Q: How does a small helical protein hold on to a surface where charged arginines lie beside exposed hydrophobic loops? That is the problem at this site on flavodoxin from Georgenia.

The target sequence is: MKALVVYESHFGNTGRVARAVAAGLRTGAEVEVLDVADAPPVGAVDADLLVIGAPTHVLGLSRPDSRREAMERAGLEEESRPGIREWLEEGGELTVPVAVYDTRTHESKLPGSAARAVVRRLRQLKVPVVAPPEHFAVHGSEGPLAPGEEERATEWGRGLLVLPGA

The starting minibinder is: SEEARRAAEAEAASLSPEVQRILQRGYLKFVLRGNEEAFEEAVEEARDLREKNGEPIDELPDEALEILFELLGAEGMTPEEIN

Co-folded model of the target and the binder:
């Protein structure tokens, strides 16, 4: 079994979750973990399971302005960089089963989920989603992850090994 | 915070009536019916419309978003607007 984890991260939290999920998946699969900027086009994904992770921005997936602003706050050089939103919009056929997670602050009184936004897009594309989207809490807007979330991410990843194609 | 309130007020002042209506209806579905997904979709629709109109999209931190929707929700929530 081969799994691919593609994530978007600006303060490191969503990437840290990606690596924890991969650790869980590696108990039964070969796993590659890629920042979305380094991922193949959606139509060129070659895996038995795809995991998509994104931070929640303005109740959904990031957009270029917020992504540029986050990168500047993190001290990174500004370059045109795709997020999960643009990656999914590239087109091409995605026939691989997908699992989705996001990171989001547990301090907000509003709903919001980048993962639900991804699932809505995948439904439009008729791509099978193998599990309910999962959410991992961060403190504030920049983190760190709430206590226990890395362990939860590893357990979630391990659980995906029994669900491919569901 | 004062910074979050100023950002929320600036964003509210920038909304067209159409965008405001979309956001208010979505927010009402959330607060009155618990429909989180309808609210999230309304926010996406509002942002898509603003991008198509050539208006820049400002990303707000969560605290400012909370204030923004409280301002919009307080301004004219009527039962008819949900139906």
């Amino acid at each position: 079994m081969k799994a691919l984890v593609v994530y978007e991260s600006h303060f490191g939290n969503t990437g840290r979750v990606a690596r924890a999920v991969a650790a869980g998946l590696r108990t039964g699969a070969e796993v590659e973990v890629l920042d979305v900027a380094d991922a193949p086009p959606v139509g060129a994904v070659d895996a038995d399971l795809l995991v998509i992770g994104a931070p929640t921005h303005v109740l959904g997936l990031s957009r270029p302005d917020s992504r540029r602003e986050a990168m500047e706050r993190a001290g990174l050089e500004e370059e045109s960089r795709p997020g999960i939103r643009e990656w999914l919009e590239e087109g091409g056929e995605l026939t691989v089963p997908v699992a989705v997670y996001d990171t989001r602050t547990h301090e907000s009184k509003l709903p919001g989920s980048a993962a639900r936004a991804v699932v809505r897009r995948l439904r439009q594309l008729k791509v099978p989603v193998v599990a309910p989207p999962e959410h991992f809490a961060v403190h504030g807007s920049e983190g760190p992850l709430a206590p226990g979330e890395e362990e939860r991410a590893t357990e979630w990843g391990r659980g995906l090994l029994v669900l491919p194609g569901a | 915070s004062e910074e979050a309130r100023r950002a929320a007020e600036a964003e509210a002042a920038s909304l067209s009536p159409e965008v405001q209506r979309i956001l208010q209806r979505g927010y009402l579905k959330f607060v009155l019916r618990g429909n989180e997904e309808a609210f999230e979709e309304a926010v996406e629709e509002a942002r898509d419309l603003r991008e198509k109109n050539g208006e820049p999209i400002d990303e707000l931190p969560d605290e400012a978003l909370e204030i923004l929707f409280e301002l919009l929700g307080a301004e004219g929530m009527t039962p008819e607007e949900i139906n």

A: Burying a charge costs it its surrounding water, so a binder has to balance polar pairing against nonpolar packing. Every structure and outcome here is computed from modeled complexes, not measured. Each design is compared with the current lead, initially the starting sequence.

Q: True or false: E44L+E66F would boost the binder's predicted affinity.

A: False; predicted affinity goes down. In the lead, binder E44 forms salt bridges with target R63 and R85. Binder E66 hydrogen-bonds to target S108 and the K109 backbone, and rests against K109 and L110. Hydrophobic replacements cannot make those polar bonds, but the variant has no reliable modeled placement, and neither mutation can be blamed alone.

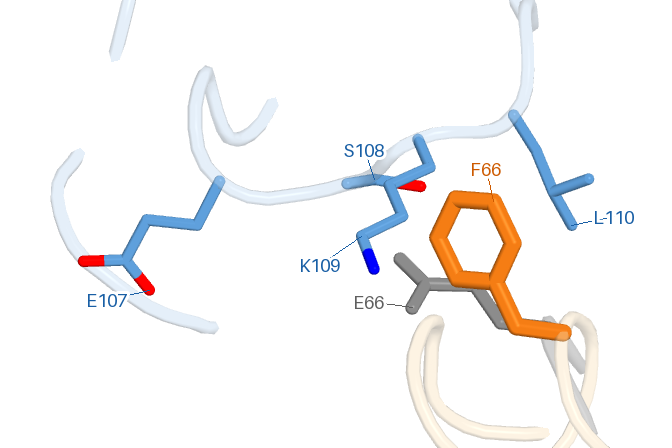
Binder E66F is overlaid on the earlier pose near target S108, K109 and L110, with the old side chain gray, the new one orange and target residues blue. In every panel, a dashed line is a polar contact in that particular model; the description keeps to bonds found in a majority of the models.

Q: Is the predicted effect of E40D+E41Q on affinity positive, negative, or null?

A: Null, so the lead stays. In binder helix 3, the shorter D40 keeps the salt bridges to target R116 and R120 but loses contact with G112, including a backbone hydrogen bond. Binder E41 only grazes target R120, and Q41 makes no lasting contact. Gains elsewhere, such as a hydrogen bond from binder R47 to the target V58 backbone, may compensate.

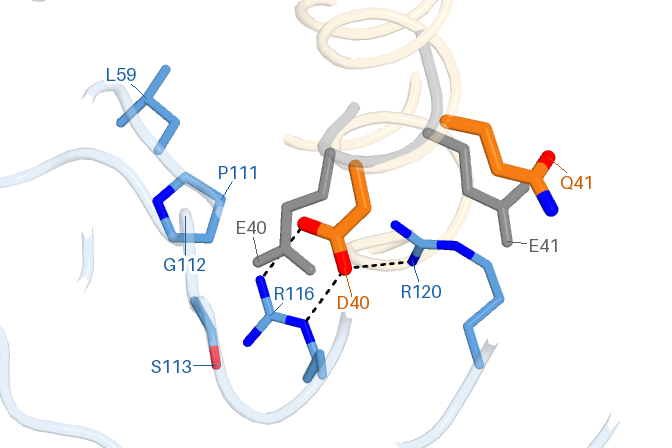
Binder E40D+E41Q is shown with target G112, R116 and R120.

Q: Does the E44D+E59V variant hold the target more tightly in the model?

A: Seemingly yes, by a large margin, and it becomes the current lead. Binder D44 keeps the bridges to target R63 and R85, adding another to R120 and a backbone hydrogen bond with R63. In the binder's loop, E59 touches only target S66, whereas V59 lies against D65, S66 and E69. Removing a negative charge beside those acids plausibly helps, though the mutations are not tested separately.

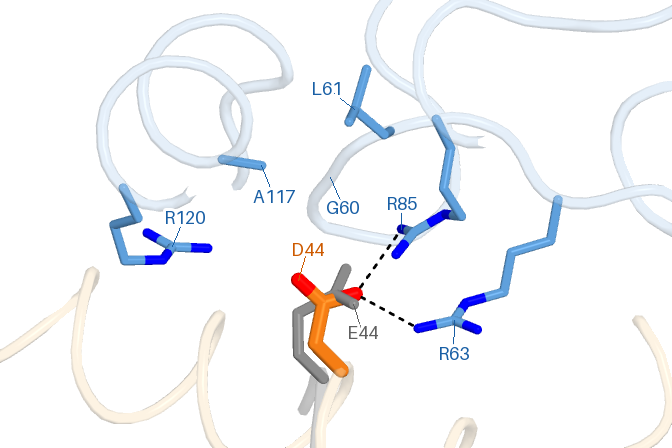
Binder E44D is shown with target R63, R85 and R120.

Q: Evaluate E41D+E66Q: better binder, worse binder, or equivalent?

A: A far worse binder, by prediction. Binder D41 retains the salt bridge that E41 makes to target R120 in this lead. In helix 4, Q66 still touches target K109 but loses L110. Neutralizing an acid beside a lysine could be costly, although these modest contact changes do not fully explain so large a drop.

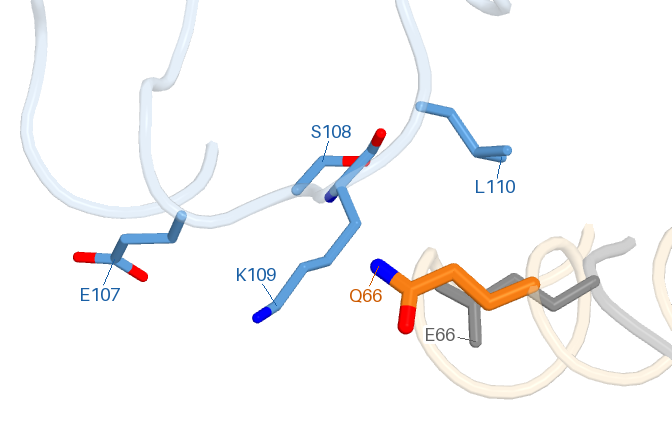
Binder E66Q is shown beside target S108, K109 and L110.

Q: True or false: E37W+E66W would raise the computed affinity.

A: False; computed affinity falls sharply. The mutations remove binder E37's salt bridge to target R120 and put a bulky ring where binder E66 meets target K109 and L110. Lost charge and crowding are both possible causes, but the tryptophans cannot be placed with confidence.

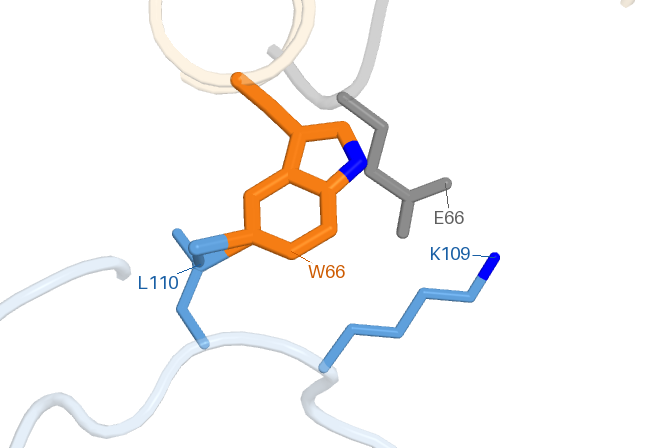
Binder E66W is shown with target K109 and L110.

Q: Is the expected effect of D48E+E51L+D62A+F69Y positive, negative, or null?

A: Strongly negative. In the lead, binder D48 and E51 pair with target R63, binder D62 brushes target S108, and binder F69 sits on target L110. Leucine removes a partner for the arginine, and tyrosine brings a hydroxyl to a nonpolar contact. Either might hurt, but no dependable bound arrangement emerges to say which.

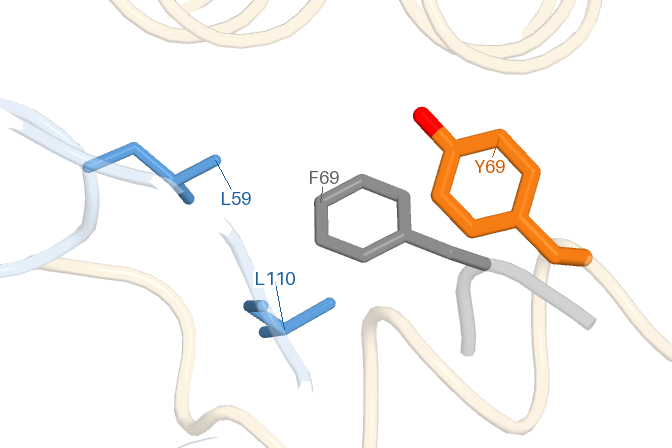
Binder F69Y is overlaid on the earlier pose beside target L59 and L110.

Q: Is the Q20R+D62N variant predicted to grip more tightly?

A: Seemingly yes, and both mutations carry forward. Binder position 20, in helix 2, has no persistent target contact as either residue. The neutral N62 lightly touches target T105 as well as S108. Elsewhere, binder F39 gains contact with target L110, and binder E40 with target P111. These small shifts leave the cause unclear.

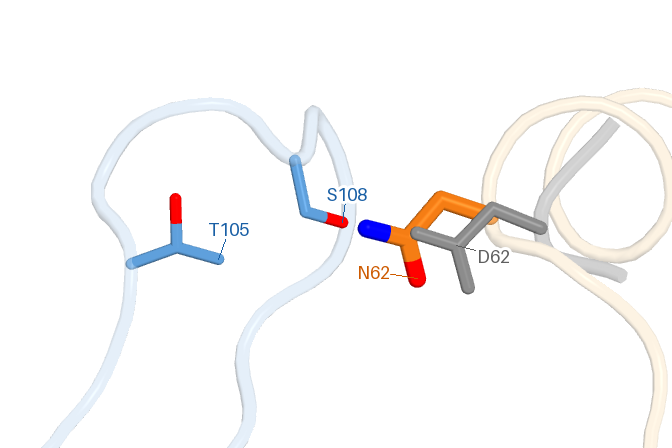
Binder D62N is shown near target T105 and S108.

Q: How does E37R+E66D rate: better, worse, or equivalent?

A: Predicted binding is much worse. Binder R37 puts a positive charge where glutamate pairs with target R120. Binder D66 keeps its charge but may be too short for E66's hydrogen bond to the target K109 backbone. Both explanations are inferences, since the variant's placement is uncertain.

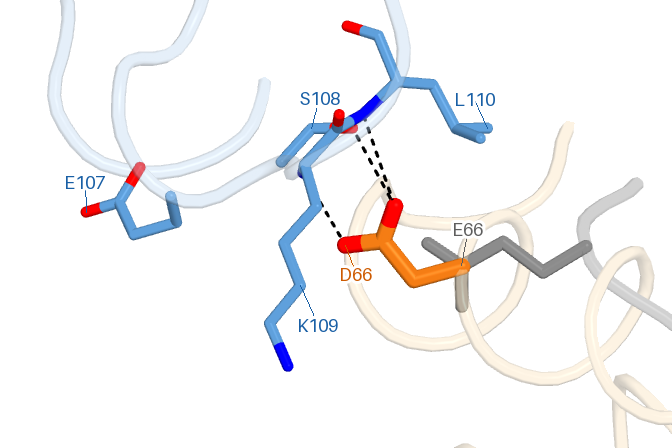
Binder E66D is shown with target S108, K109 and L110.

Q: True or false: E18R+D44E+R47Q+D58I would improve affinity.

A: True, predicted affinity goes up, making this the current lead. Binder Q47 still lies against target R63, giving up R47's salt bridge to target D65 but plausibly relieving repulsion between the arginines. Restored binder E44 bridges target R63 and R85, without D44's additional bonds. Binder I58 now grazes target V58, while position 18 stays out of contact.

Elsewhere, binder I57 gains packing with target R63, binder L65 with target V58, and binder E66 a hydrogen bond to target S108. No single mutation can take the credit.

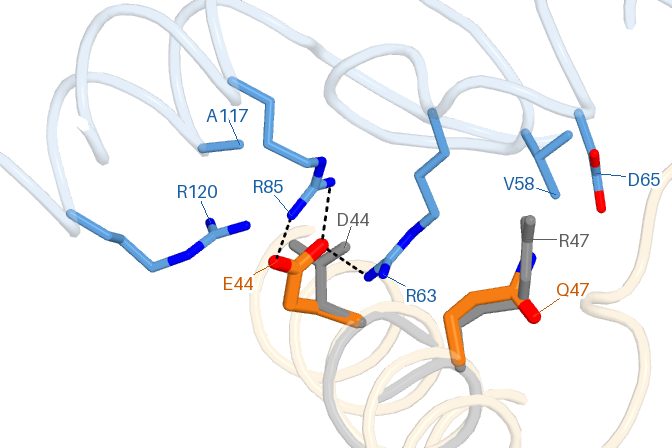
Binder D44E+R47Q is shown with target R63, D65 and R85.

Q: Does V19T+P61S have a positive, negative, or null effect on modeled affinity?

A: Null, and the lead is kept. Binder position 19 has no stable contact before or after. The loop residue P61 leans on target R73 and serine does not, so that contact appears dispensable.

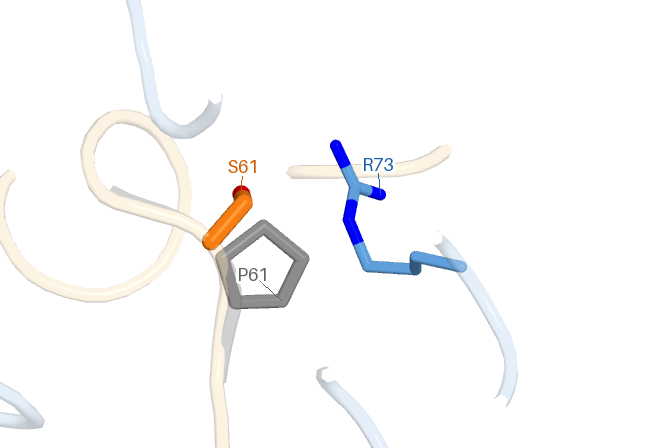
Binder P61S is shown beside target R73.

Q: Does E37K+I57L hold on more tightly?

A: Seemingly not; its predicted grip loosens. Binder L57 preserves I57's packing against target R63 and D65 and adds a backbone hydrogen bond with D65. Binder K37, however, loses E37's packing and salt bridge with target R120. The charge reversal is the likelier cause, consistent with the designs carrying W37 and R37, though none isolates it.

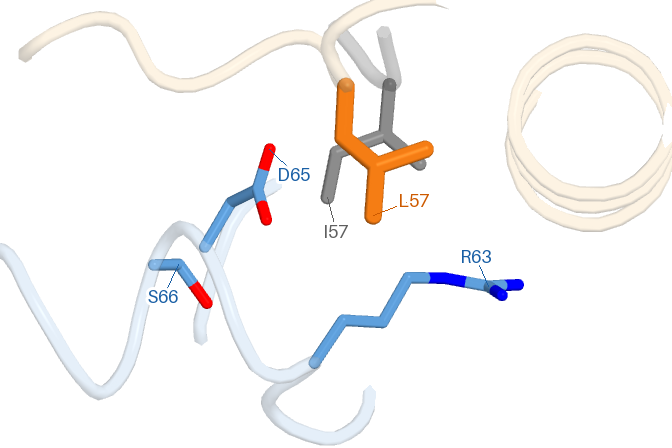
Binder I57L is shown with target R63, D65 and S66.

Q: Evaluate E44P+Q47N+L65R+F69Y: better, worse, or equivalent?

A: Far worse in the prediction, with no trustworthy bound geometry. Proline removes binder E44's bridges to target R63 and R85 and may disrupt helix 3. Arginine puts a charge where binder L65 nestles against target V58 and L110. Binder Q47's contact with target R63 and binder F69's with target L110 could also suffer.

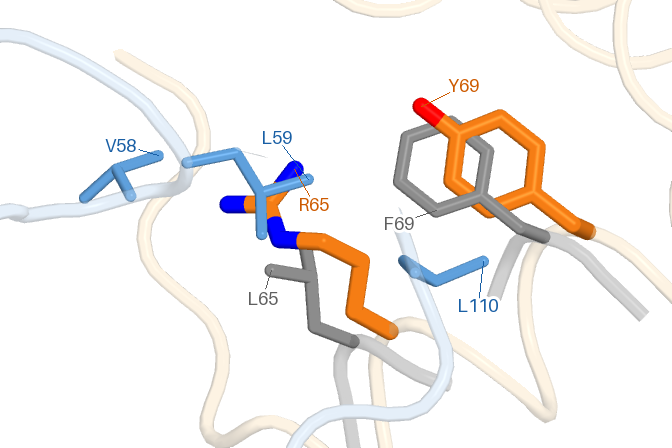
Binder L65R+F69Y is shown with target V58, L59 and L110.

Q: True or false: E36K+F39I would strengthen binding.

A: False; predicted affinity stays level. Binder K36 still touches target P111 but loses the salt bridge to R116, while binder I39 keeps phenylalanine's contacts with target L59 and P111. Binder E37's bridge to target R120 also disappears. New packing by binder V43 on target V58 and binder L65 on target L59 may offset the losses. The lead is unchanged.

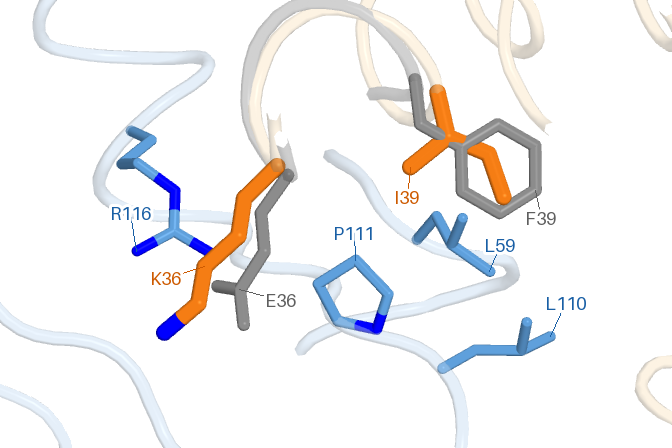
Binder E36K+F39I is shown with target L59, P111 and R116.

Q: Is the computed effect of F39L+N62M positive, negative, or null?

A: Null, so neither mutation is kept. Binder L39 also covers target L59 and P111, suggesting that a hydrophobic side chain serves here without being aromatic. Binder M62 settles against target S108, which N62 only skims, with no evident benefit.

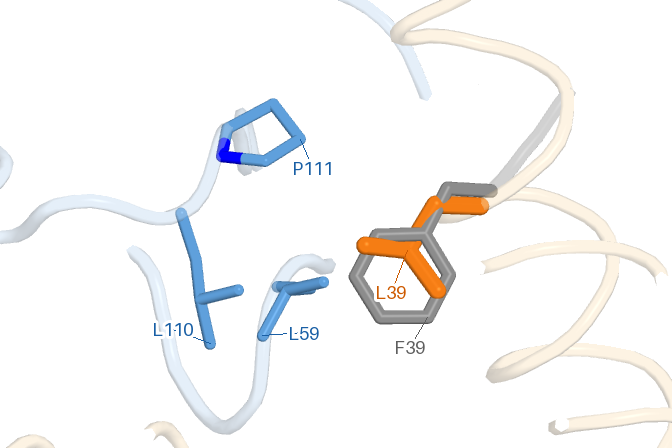
Binder F39L is shown with target L59, L110 and P111.

Q: Does the S14K+P79E variant cling more tightly?

A: Seemingly not; its modeled grip stays similar, and the lead stands. Binder position 14 is in helix 1 and position 79 is in a loop, and neither engages the target steadily before or after.

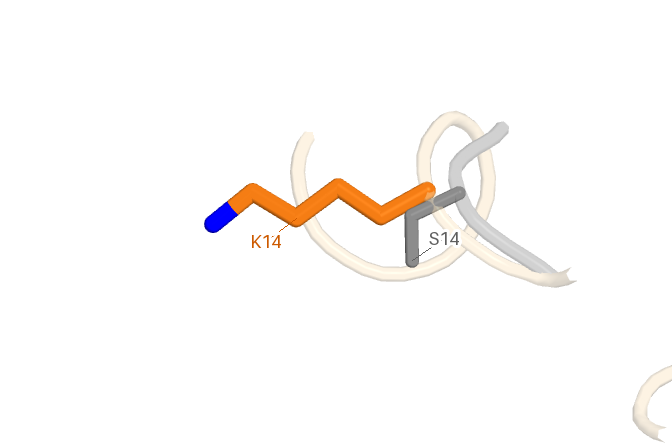
Binder S14K is shown with no target residue near enough to draw.

Q: Is F30L+E40D+E44W+N62H a better, worse, or equivalent binder?

A: It is predicted to be worse. Binder L30 keeps the contact with target P111, and binder H62 packs against target T105, E107 and S108. Binder W44 trades the bridges to target R63 and R85 for packing on R116, A117 and R120. Binder D40 retains only its bridge to target R116, and binder E66 loses its hydrogen bond to target S108. The added packing apparently cannot repay the lost polar bonds.

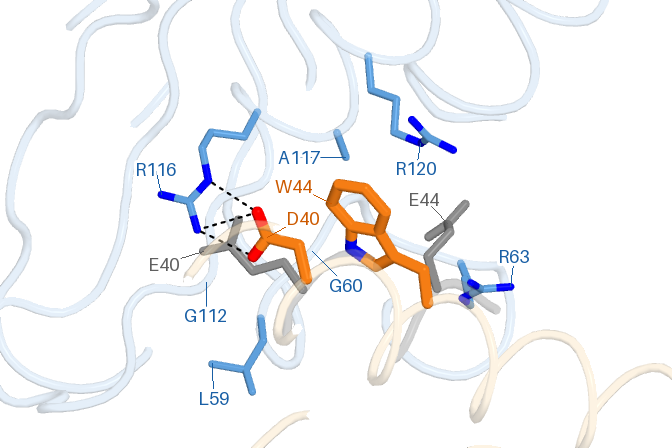
Binder E40D+E44W is shown with target R63, G112, R116 and R120.

Q: True or false: Q47V+E51D would increase affinity.

A: False; expected affinity drops steeply. Binder Q47 and E51 both lie against target R63, with E51 forming a salt bridge. Aspartate has less reach, and both replacements suit a helix less well. The modeled complex is too uncertain to confirm either explanation.

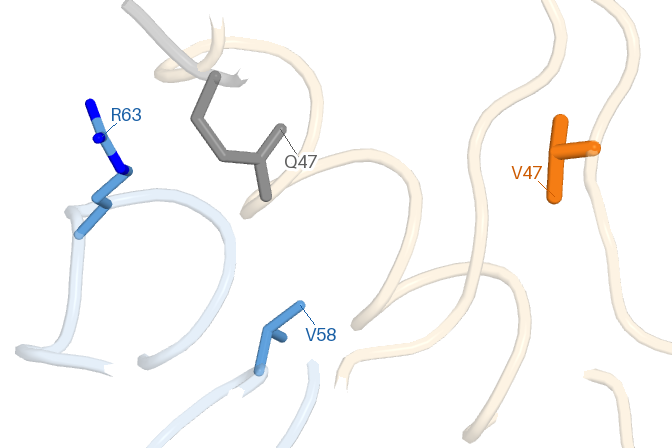
Binder Q47V is overlaid on the earlier pose near target V58 and R63.

Q: Which design ranks best overall?

A: The one carrying E18R+Q20R+R47Q+D58I+E59V+D62N, with position 44 back at glutamate. It is predicted to bind far better than the start, with a confidently modeled interface.

Its sequence is: SEEARRAAEAEAASLSPRVRRILQRGYLKFVLRGNEEAFEEAVEEAQDLREKNGEPIIVLPNEALEILFELLGAEGMTPEEIN

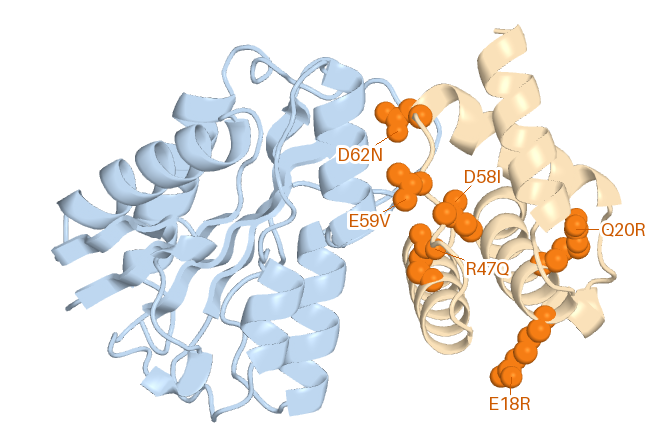
The whole final complex shows the target in pale blue and the binder in pale orange, with side chains that differ from the start as orange spheres.

Q: What does this target want from a binder?

A: The predictions favor an acidic face on binder helix 3: E37 and E40 toward target R120, E40 also toward R116, and E44, D48 and E51 around target R63. Aspartate also appears in a lead at position 44. The best design has neutral binder Q47 beside target R63, and nonpolar binder V59 beside target D65 and E69.

They also favor hydrophobic binder side chains at 30, 39, 43, 65 and 69 over target V58, L59, L110 and P111, with isoleucine or leucine tolerated at 39. Binder E66 looks worth keeping against the target's S108 to L110 loop, since every design replacing it ranks lower.

Because the mutations come in groups, advice on any one position is an inference. The predictions argue against positive charge at binder 37 or 65, hydrophobic residues or proline at 44, and shorter side chains at 47 and 51, where the binder meets target R63.